Tuning a minibinder against a Hemphillvirus glutaredoxin domain

The binder covers a largely nonpolar surface formed by one target helix, the loop that follows it and the end of the chain, with charged residues at the rim. The target is a glutaredoxin domain-containing protein from Hemphillvirus, and the binder is a helical miniprotein of 85 residues.

Target sequence: MKIIMYTKDKCPNCERAKFMLNYSPIPVELEIRNIESGKDAEKHENTLKNIIKSNSLPTLMVHNKLGTFEEEGDYYEALIGFDDNLGRLQEVLGL

Starting binder sequence: MTLEEAKRLEARRLRQAEAAMAEYEAVLEEEKALNGVETMEQLWAMDTPSAKRSRRYVRRVFLKFVRAVSPWVAARAKRKRKAAQ

Predicted starting complex, target first:
Amino acid sequence: MKIIMYTKDKCPNCERAKFMLNYSPIPVELEIRNIESGKDAEKHENTLKNIIKSNSLPTLMVHNKLGTFEEEGDYYEALIGFDDNLGRLQEVLGL
Amino acid sequence: MTLEEAKRLEARRLRQAEAAMAEYEAVLEEEKALNGVETMEQLWAMDTPSAKRSRRYVRRVFLKFVRAVSPWVAARAKRKRKAAQ
């Protein structure tokens, strides 16, 4: 299962989310999109702020046919923030 | 909070994280063995009453583990940020 994660450097909640997903009993492939470092940081920050309209990190994009965000023909729902979305994330992971 | 109180809190968080990780990893191995499979993907694909019970148990232990390690992971990330400044 693939999950897209918007992050920044030195983000405790981002590290909590990475830890959870890396230890999931069902394998998760994380695509990390850092908004502060890397050559695509500005693009990721623009997408996060202006398209997804999230002010919270981490923001997770999970595949959902009914999701409101489309990228390359795939549809996603945004889970903005970690603690507020633990229940939904559990559902997505089949947990 | 004093320096000594912070060191005791960090040590407690580490012990809790280590214990929770050991429990989680042991449960994964035990439930795979109980169902005669080598991987969690195999366990998740099984359609037996035993496998269904095992998956429910693994789910509960996984969430317990995540909650137990969250303070330690967060505190560790803060230390790295502070040291990098």
């Amino acid at each position: 299962m693939k999950i897209i994660m918007y992050t920044k450097d030195k983000c405790p909640n981002c590290e909590r989310a990475k830890f959870m997903l890396n230890y999931s009993p069902i394998p998760v492939e994380l695509e990390i999109r850092n908004i502060e470092s890397g050559k695509d940081a500005e693009k990721h920050e623009n997408t996060l702020k202006n398209i997804i309209k999230s002010n919270s990190l981490p923001t997770l994009m999970v595949h959902n046919k009914l999701g409101t965000f489309e990228e390359e023909g795939d549809y996603y729902e945004a889970l903005i923030g970690f603690d507020d979305n633990l229940g939904r994330l559990q559902e997505v992971l089949g947990l | 909070m004093t320096l000594e109180e912070a060191k005791r809190l960090e040590a407690r968080r580490l012990r809790q994280a280590e214990a929770a990780m050991a429990e989680y990893e042991a449960v994964l191995e035990e439930e795979k063995a109980l169902n005669g499979v080598e991987t969690m993907e195999q366990l998740w694909a099984m359609d037996t009453p035993s496998a269904k019970r095992s998956r429910r148990y693994v789910r509960r232990v996984f969430l317990k583990f995540v909650r137990a390690v969250s303070p330690w992971v967060a505190a560790r990330a803060k230390r790295k940020r502070k040291a990098a400044q």

All structures and binding outcomes here are computed, not measured. Each variant is made from, and compared with, the working design, meaning the best so far. Mutations are always in the binder.

Q: Binder Arg59 rests against target Leu95, and binder Ser70 hydrogen-bonds to target Arg16. What happens to predicted affinity when R59M+S70E is introduced into helix 3?

A: It holds steady, and neither mutation is kept. Met59 touches target Pro25 and Leu95, and Glu70 forms a salt bridge with target Arg16. However, the binder shifts and its Val73 loses its packing, which may cancel any gain.

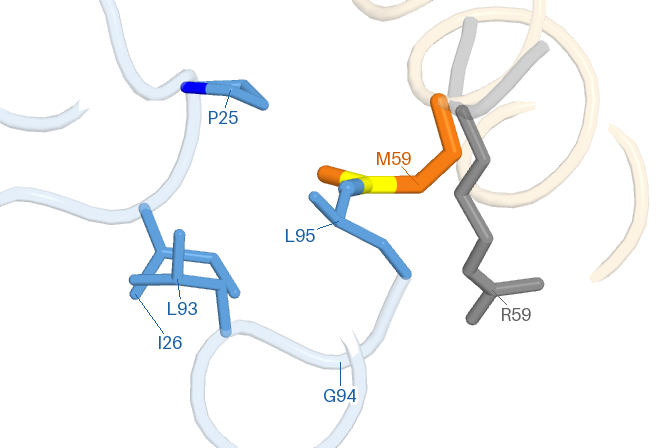
R59M near target Pro25 and Leu95, with the old side chain gray, the new one orange and target residues blue. In every panel, a dashed line is a polar contact in that particular model; a bond that most other predictions lack is treated as absent in the text.

Q: Phe62, in binder helix 3, nestles among target Met20, Tyr23, Ser24, Pro25 and Leu95. What does F62M do to predicted affinity?

A: It lowers it, so Phe62 stays. The variant cannot be placed reliably on the target. A flexible methionine probably fills this hollow less well than a broad, rigid ring.

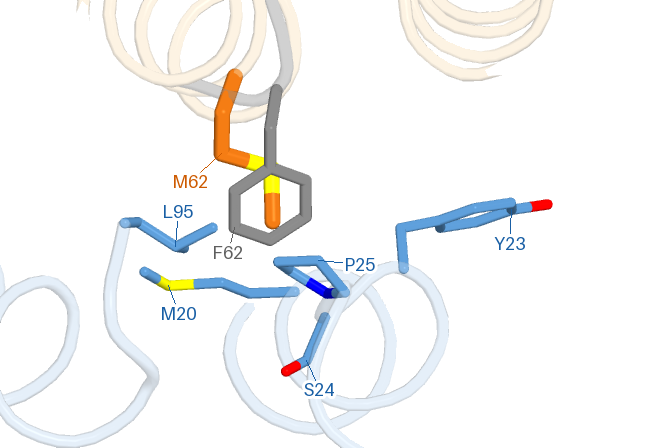
F62M amid target Met20, Tyr23, Ser24, Pro25 and Leu95.

Q: Met40, in binder helix 2, touches target Pro25. Is M40Y predicted to outperform the working design at binding?

A: No, they perform alike, and Met40 stays. Tyr40 additionally reaches target Ile26 and hydrogen-bonds to the Gly94 backbone, but lost contacts at binder Trp44 and Val58 may offset this.

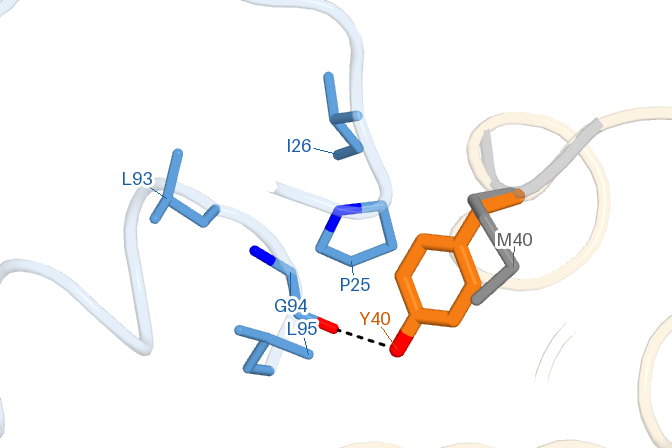
M40Y near target Pro25, Ile26 and Gly94, with the old binder laid onto the new pose.

Q: Binder Arg59 lies against target Leu95. What is the predicted binding consequence of R59D?

A: Decline. No dependable pose emerges, and Arg59 stays. Aspartate lacks arginine's long nonpolar stem, and its negative charge may be unwelcome near the target's carboxyl end.

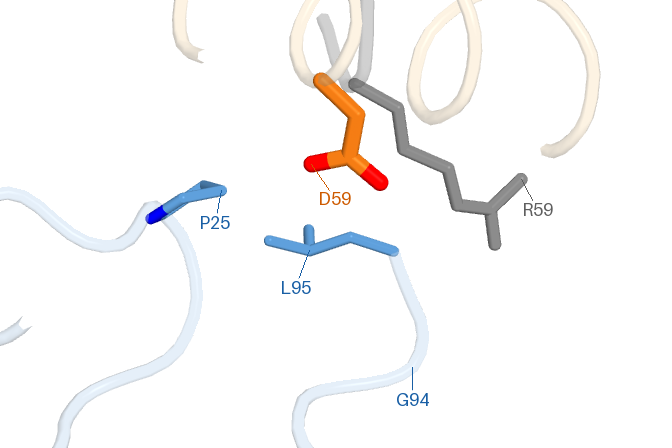
R59D overlaid on the earlier pose, near target Pro25, Gly94 and Leu95.

Q: Val69, in binder helix 3, contacts target Phe19. If I order V69H, should I expect better or worse binding?

A: Better; predicted binding improves, and V69H joins the working design. His69 still meets target Phe19, perhaps with a better fit of ring against ring. Elsewhere, binder Tyr24 gains target Pro25, while binder Trp44 loses target Leu95.

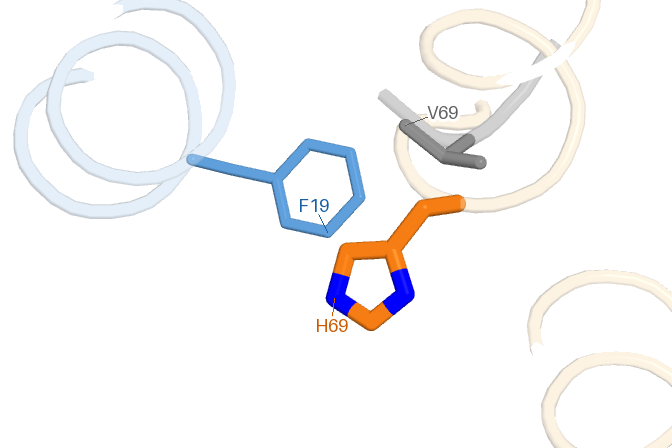
V69H beside target Phe19.

Q: Binder Leu28, in helix 1, grazes target Pro25, and binder Glu41, in helix 2, touches target Pro27. Does predicted binding survive L28P+E41D intact?

A: No, it weakens sharply, and both are dropped. The modelled placement is uncertain. Proline probably disrupts helix 1, although the shorter aspartate could also contribute.

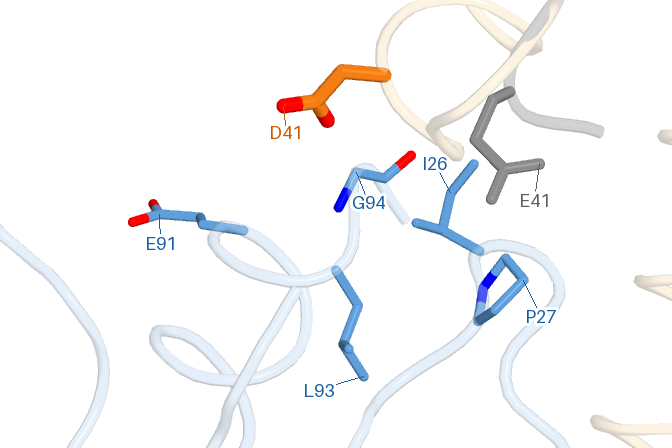
E41D overlaid on the earlier pose, near target Ile26 and Pro27.

Q: Val66, in binder helix 3, only brushes target Phe19 in the working design. What happens to predicted affinity with V66I?

A: It holds steady, so Val66 stays. Ile66 sits more fully against target Phe19, but binder Ser70 loses its hydrogen bond to target Arg16, possibly an even trade.

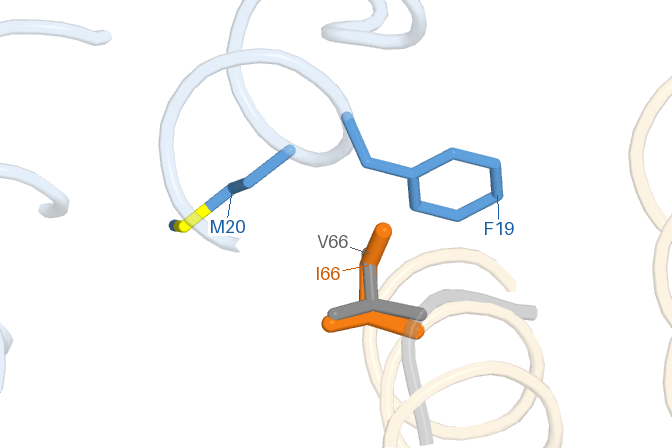
V66I beside target Phe19 and Met20.

Q: Phe65, in binder helix 3, leans on target Phe19 and Tyr23. What does F65M do to predicted affinity?

A: It raises it greatly, and F65M is carried forward with V69H. Met65 keeps both partners, while binder Met21, Trp44 and Ser70 gain packing against target Phe19, Leu95 and Arg16, respectively. A pliable chain may fit the two target rings better than a third ring does, letting the whole interface settle.

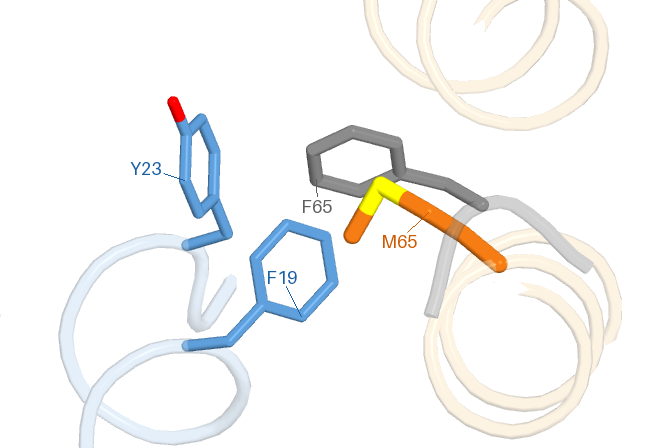
F65M beside target Phe19 and Tyr23.

Q: Binder Phe62 still spans target Met20, Tyr23, Ser24, Pro25 and Leu95. Is F62N predicted to outperform the working design?

A: No, it underperforms badly and is dropped. Asn62 hydrogen-bonds to target Gln90 but retains only Leu95 of the former partners. A polar link apparently cannot replace so much nonpolar packing.

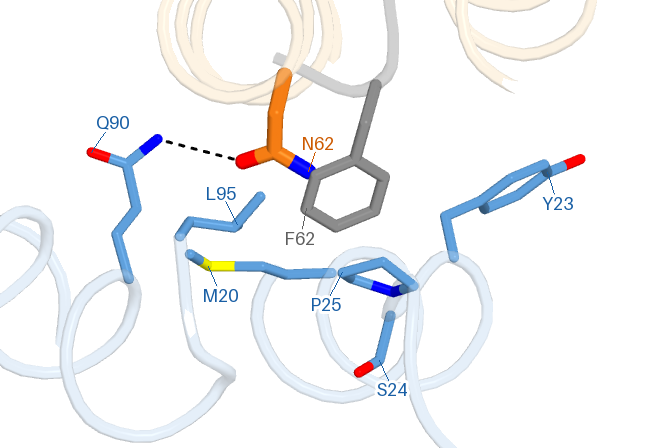
F62N amid target Met20, Tyr23, Pro25, Gln90 and Leu95.

Q: Binder Glu41 touches target Pro27, while binder Arg59 touches target Leu95 and now hydrogen-bonds to target Gln90. What is the predicted binding consequence of E41W+R59L?

A: Decline, and a large one, so neither is kept. Trp41 adds target Ile26, while Leu59 keeps target Leu95 but cannot bond to Gln90. The lost bond or the tryptophan's bulk could be responsible; the pair does not separate them.

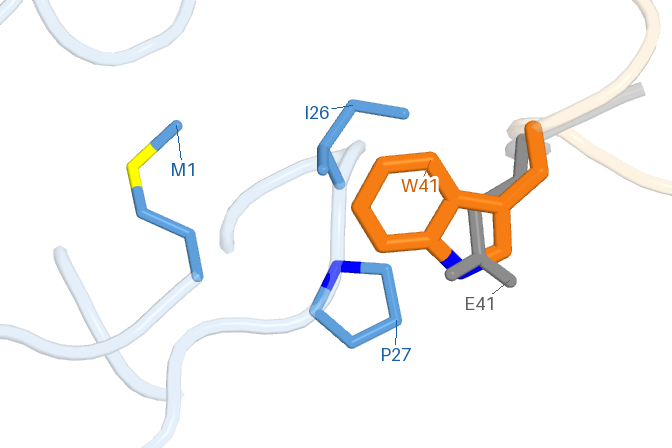
E41W near target Met1, Ile26 and Pro27.

Q: Ala77, in binder helix 3, has no consistent target contact. If I order A77E, should I expect better or worse binding?

A: Neither; the prediction is about the same, and Ala77 stays. Glu77 reaches target Pro12, but this contact at the rim seems to add little.

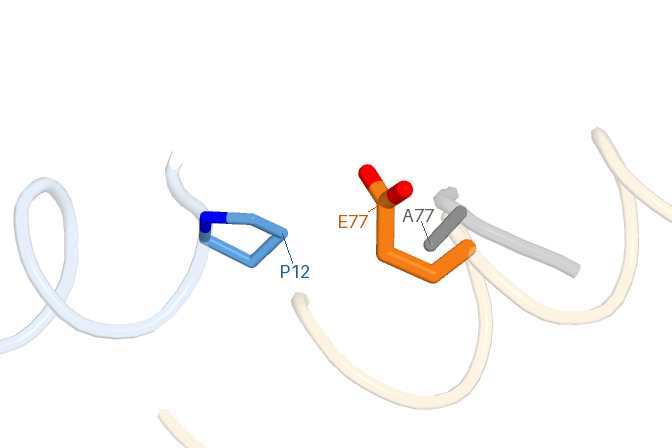
A77E beside target Pro12.

Q: Met21, in binder helix 1, lies against target Phe19 and Tyr23. Does predicted binding survive M21V intact?

A: Yes, intact, but without a gain, so Met21 stays. Valine touches both target rings, suggesting that a smaller nonpolar side chain suffices here.

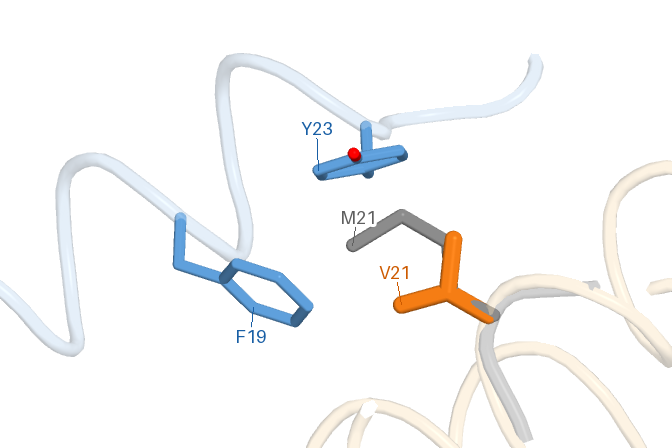
M21V beside target Phe19 and Tyr23.

Q: Binder Tyr24, in helix 1, touches target Tyr23 and hydrogen-bonds to its backbone. Binder Val73, in helix 3, meets target Pro12, Glu15 and Arg16. What happens to predicted affinity with Y24W+V73Q?

A: It falls steeply, and both are dropped. No trustworthy pose remains. Tryptophan lacks tyrosine's hydroxyl, and glutamine is longer and more polar than valine, so either could spoil the fit.

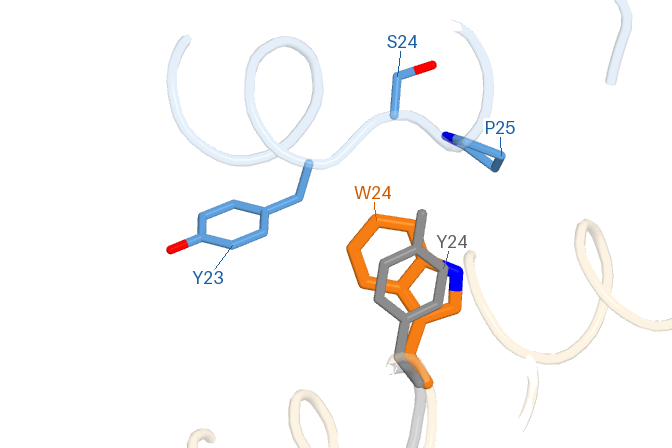
Y24W overlaid on the earlier pose, near target Tyr23, Ser24 and Pro25.

Q: Binder Tyr24 again starts against target Tyr23, bonded to its backbone. What does Y24N do to predicted affinity?

A: It lowers it greatly, so Tyr24 stays. Asn24 hardly reaches target Tyr23, and the binder shifts, losing contacts at its Trp44, Leu63 and Ser70. Asparagine can form hydrogen bonds but is probably too short to make this one.

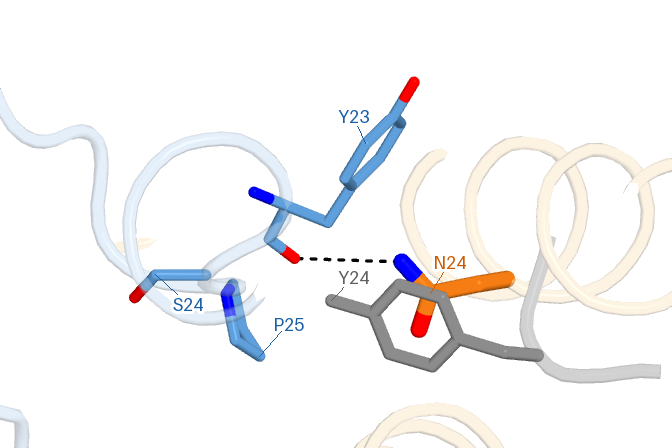
Y24N near target Tyr23, Ser24 and Pro25.

Q: Binder Val66 now rests on target Met20. Is V66F predicted to outperform the working design?

A: No, it underperforms, and Val66 stays. Phe66 reaches target Arg16, Met20, Phe82 and Leu86, but binder Trp44 loses target Gly94 and Leu95, and binder Leu63 loses target Gln90. The ring may wedge the neighbouring interface apart, so more local contact need not help.

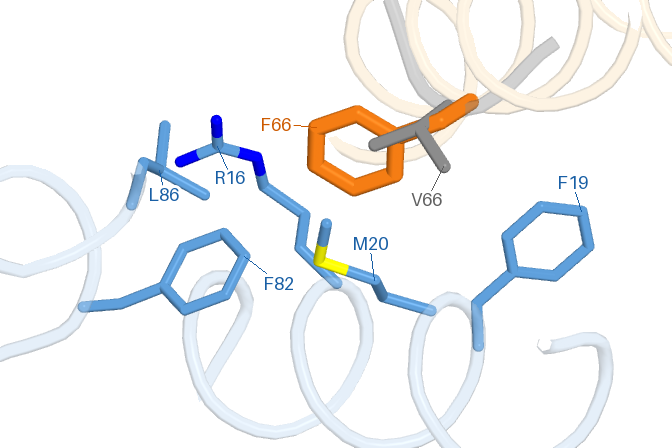
V66F amid target Arg16, Phe19, Met20, Phe82 and Leu86.

Q: Binder Leu28 has no lasting target contact, while binder Phe62 touches target Met20, Tyr23, Ser24, Pro25 and Leu95. What is the predicted binding consequence of L28I+F62H?

A: Decline. Neither is kept. Ile28 remains out of steady contact, while His62 hydrogen-bonds to the backbone of target Met20 and Tyr23 and touches the other partners. A polar ring in this greasy hollow is the likelier cause, though Ile28 cannot be excluded.

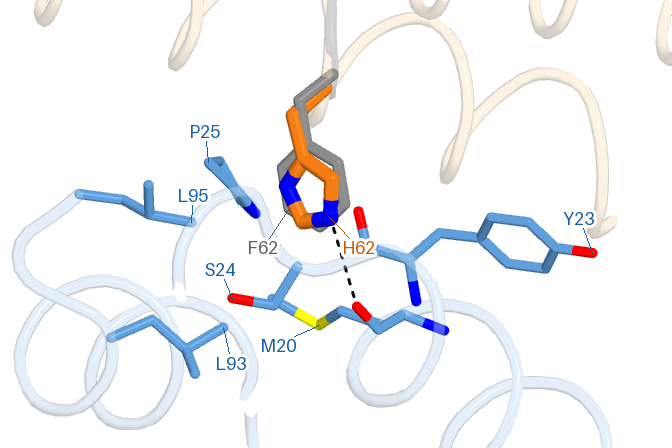
F62H amid target Met20, Tyr23, Ser24, Pro25 and Leu95.

Q: Binder Phe62 occupies that same hollow, and binder Arg76, in helix 3, forms a salt bridge with target Glu15. If I order F62I+R76L, should I expect better or worse binding?

A: Much worse; predicted binding drops, and both are discarded. Ile62 touches only target Leu95, the salt bridge disappears, and the binder shifts, loosening its Tyr24 and Trp44 contacts. Losing the ring and losing the charge may both matter.

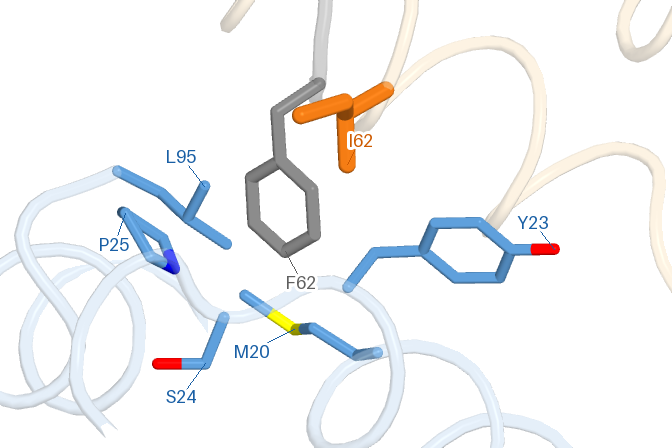
F62I amid target Met20, Tyr23, Ser24, Pro25 and Leu95.

Q: Binder Arg59 hydrogen-bonds to target Gln90 and touches target Leu95, while binder Leu63, a turn along helix 3, also meets Gln90. Does predicted binding survive R59H+L63M intact?

A: Yes, and it improves, so both join the working design. His59 preserves arginine's contacts, and Met63 reaches target Leu86 as well as Gln90. The extra nonpolar contact may help, as may histidine's lower flexibility, but neither mutation is tested alone.

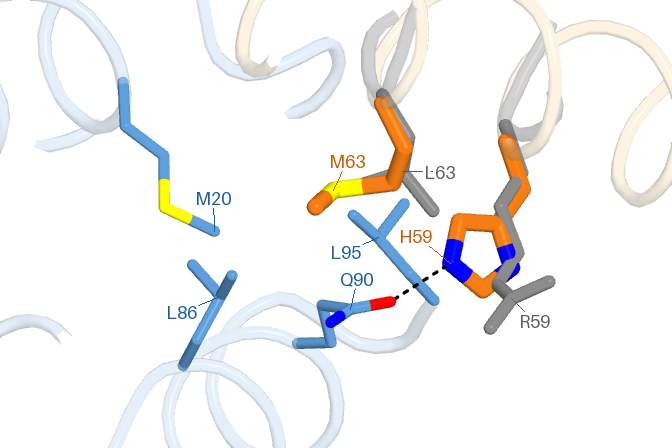
R59H+L63M near target Met20, Leu86, Gln90 and Leu95.

The best design overall carries R59H+L63M+F65M+V69H. It is predicted to bind far better than the start, and its interface is modelled with confidence.

Final binder sequence: MTLEEAKRLEARRLRQAEAAMAEYEAVLEEEKALNGVETMEQLWAMDTPSAKRSRRYVHRVFMKMVRAHSPWVAARAKRKRKAAQ

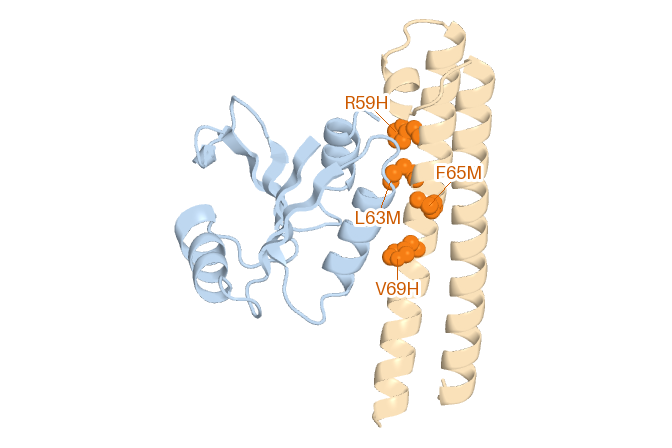
The whole final complex, with the target pale blue, the binder pale orange and side chains that differ from the start as orange spheres.

The predictions favor phenylalanine at binder position 62, filling the hollow between target Met20, Tyr23, Pro25 and Leu95, and tyrosine at binder position 24, reaching the backbone of target Tyr23. Around target Phe19 and Tyr23, they favor a flexible methionine at binder position 65, histidine at 69 and either methionine or valine at 21. Binder His59 and Met63 together suit target Leu86, Gln90 and Leu95, while binder position 66 suits a modest side chain such as valine or isoleucine.

In the favored design, binder Met40, Glu41, Trp44 and Val58 also cover the target loop from Pro25 to Pro27, and binder Ser70, Val73 and Arg76 meet the charged rim at target Glu15 and Arg16, although their separate contributions are less clear. The predictions argue against smaller or more polar replacements at binder position 62, losing the tyrosine at 24, aspartate at 59, a bulky ring at 66 and, probably, proline within helix 1.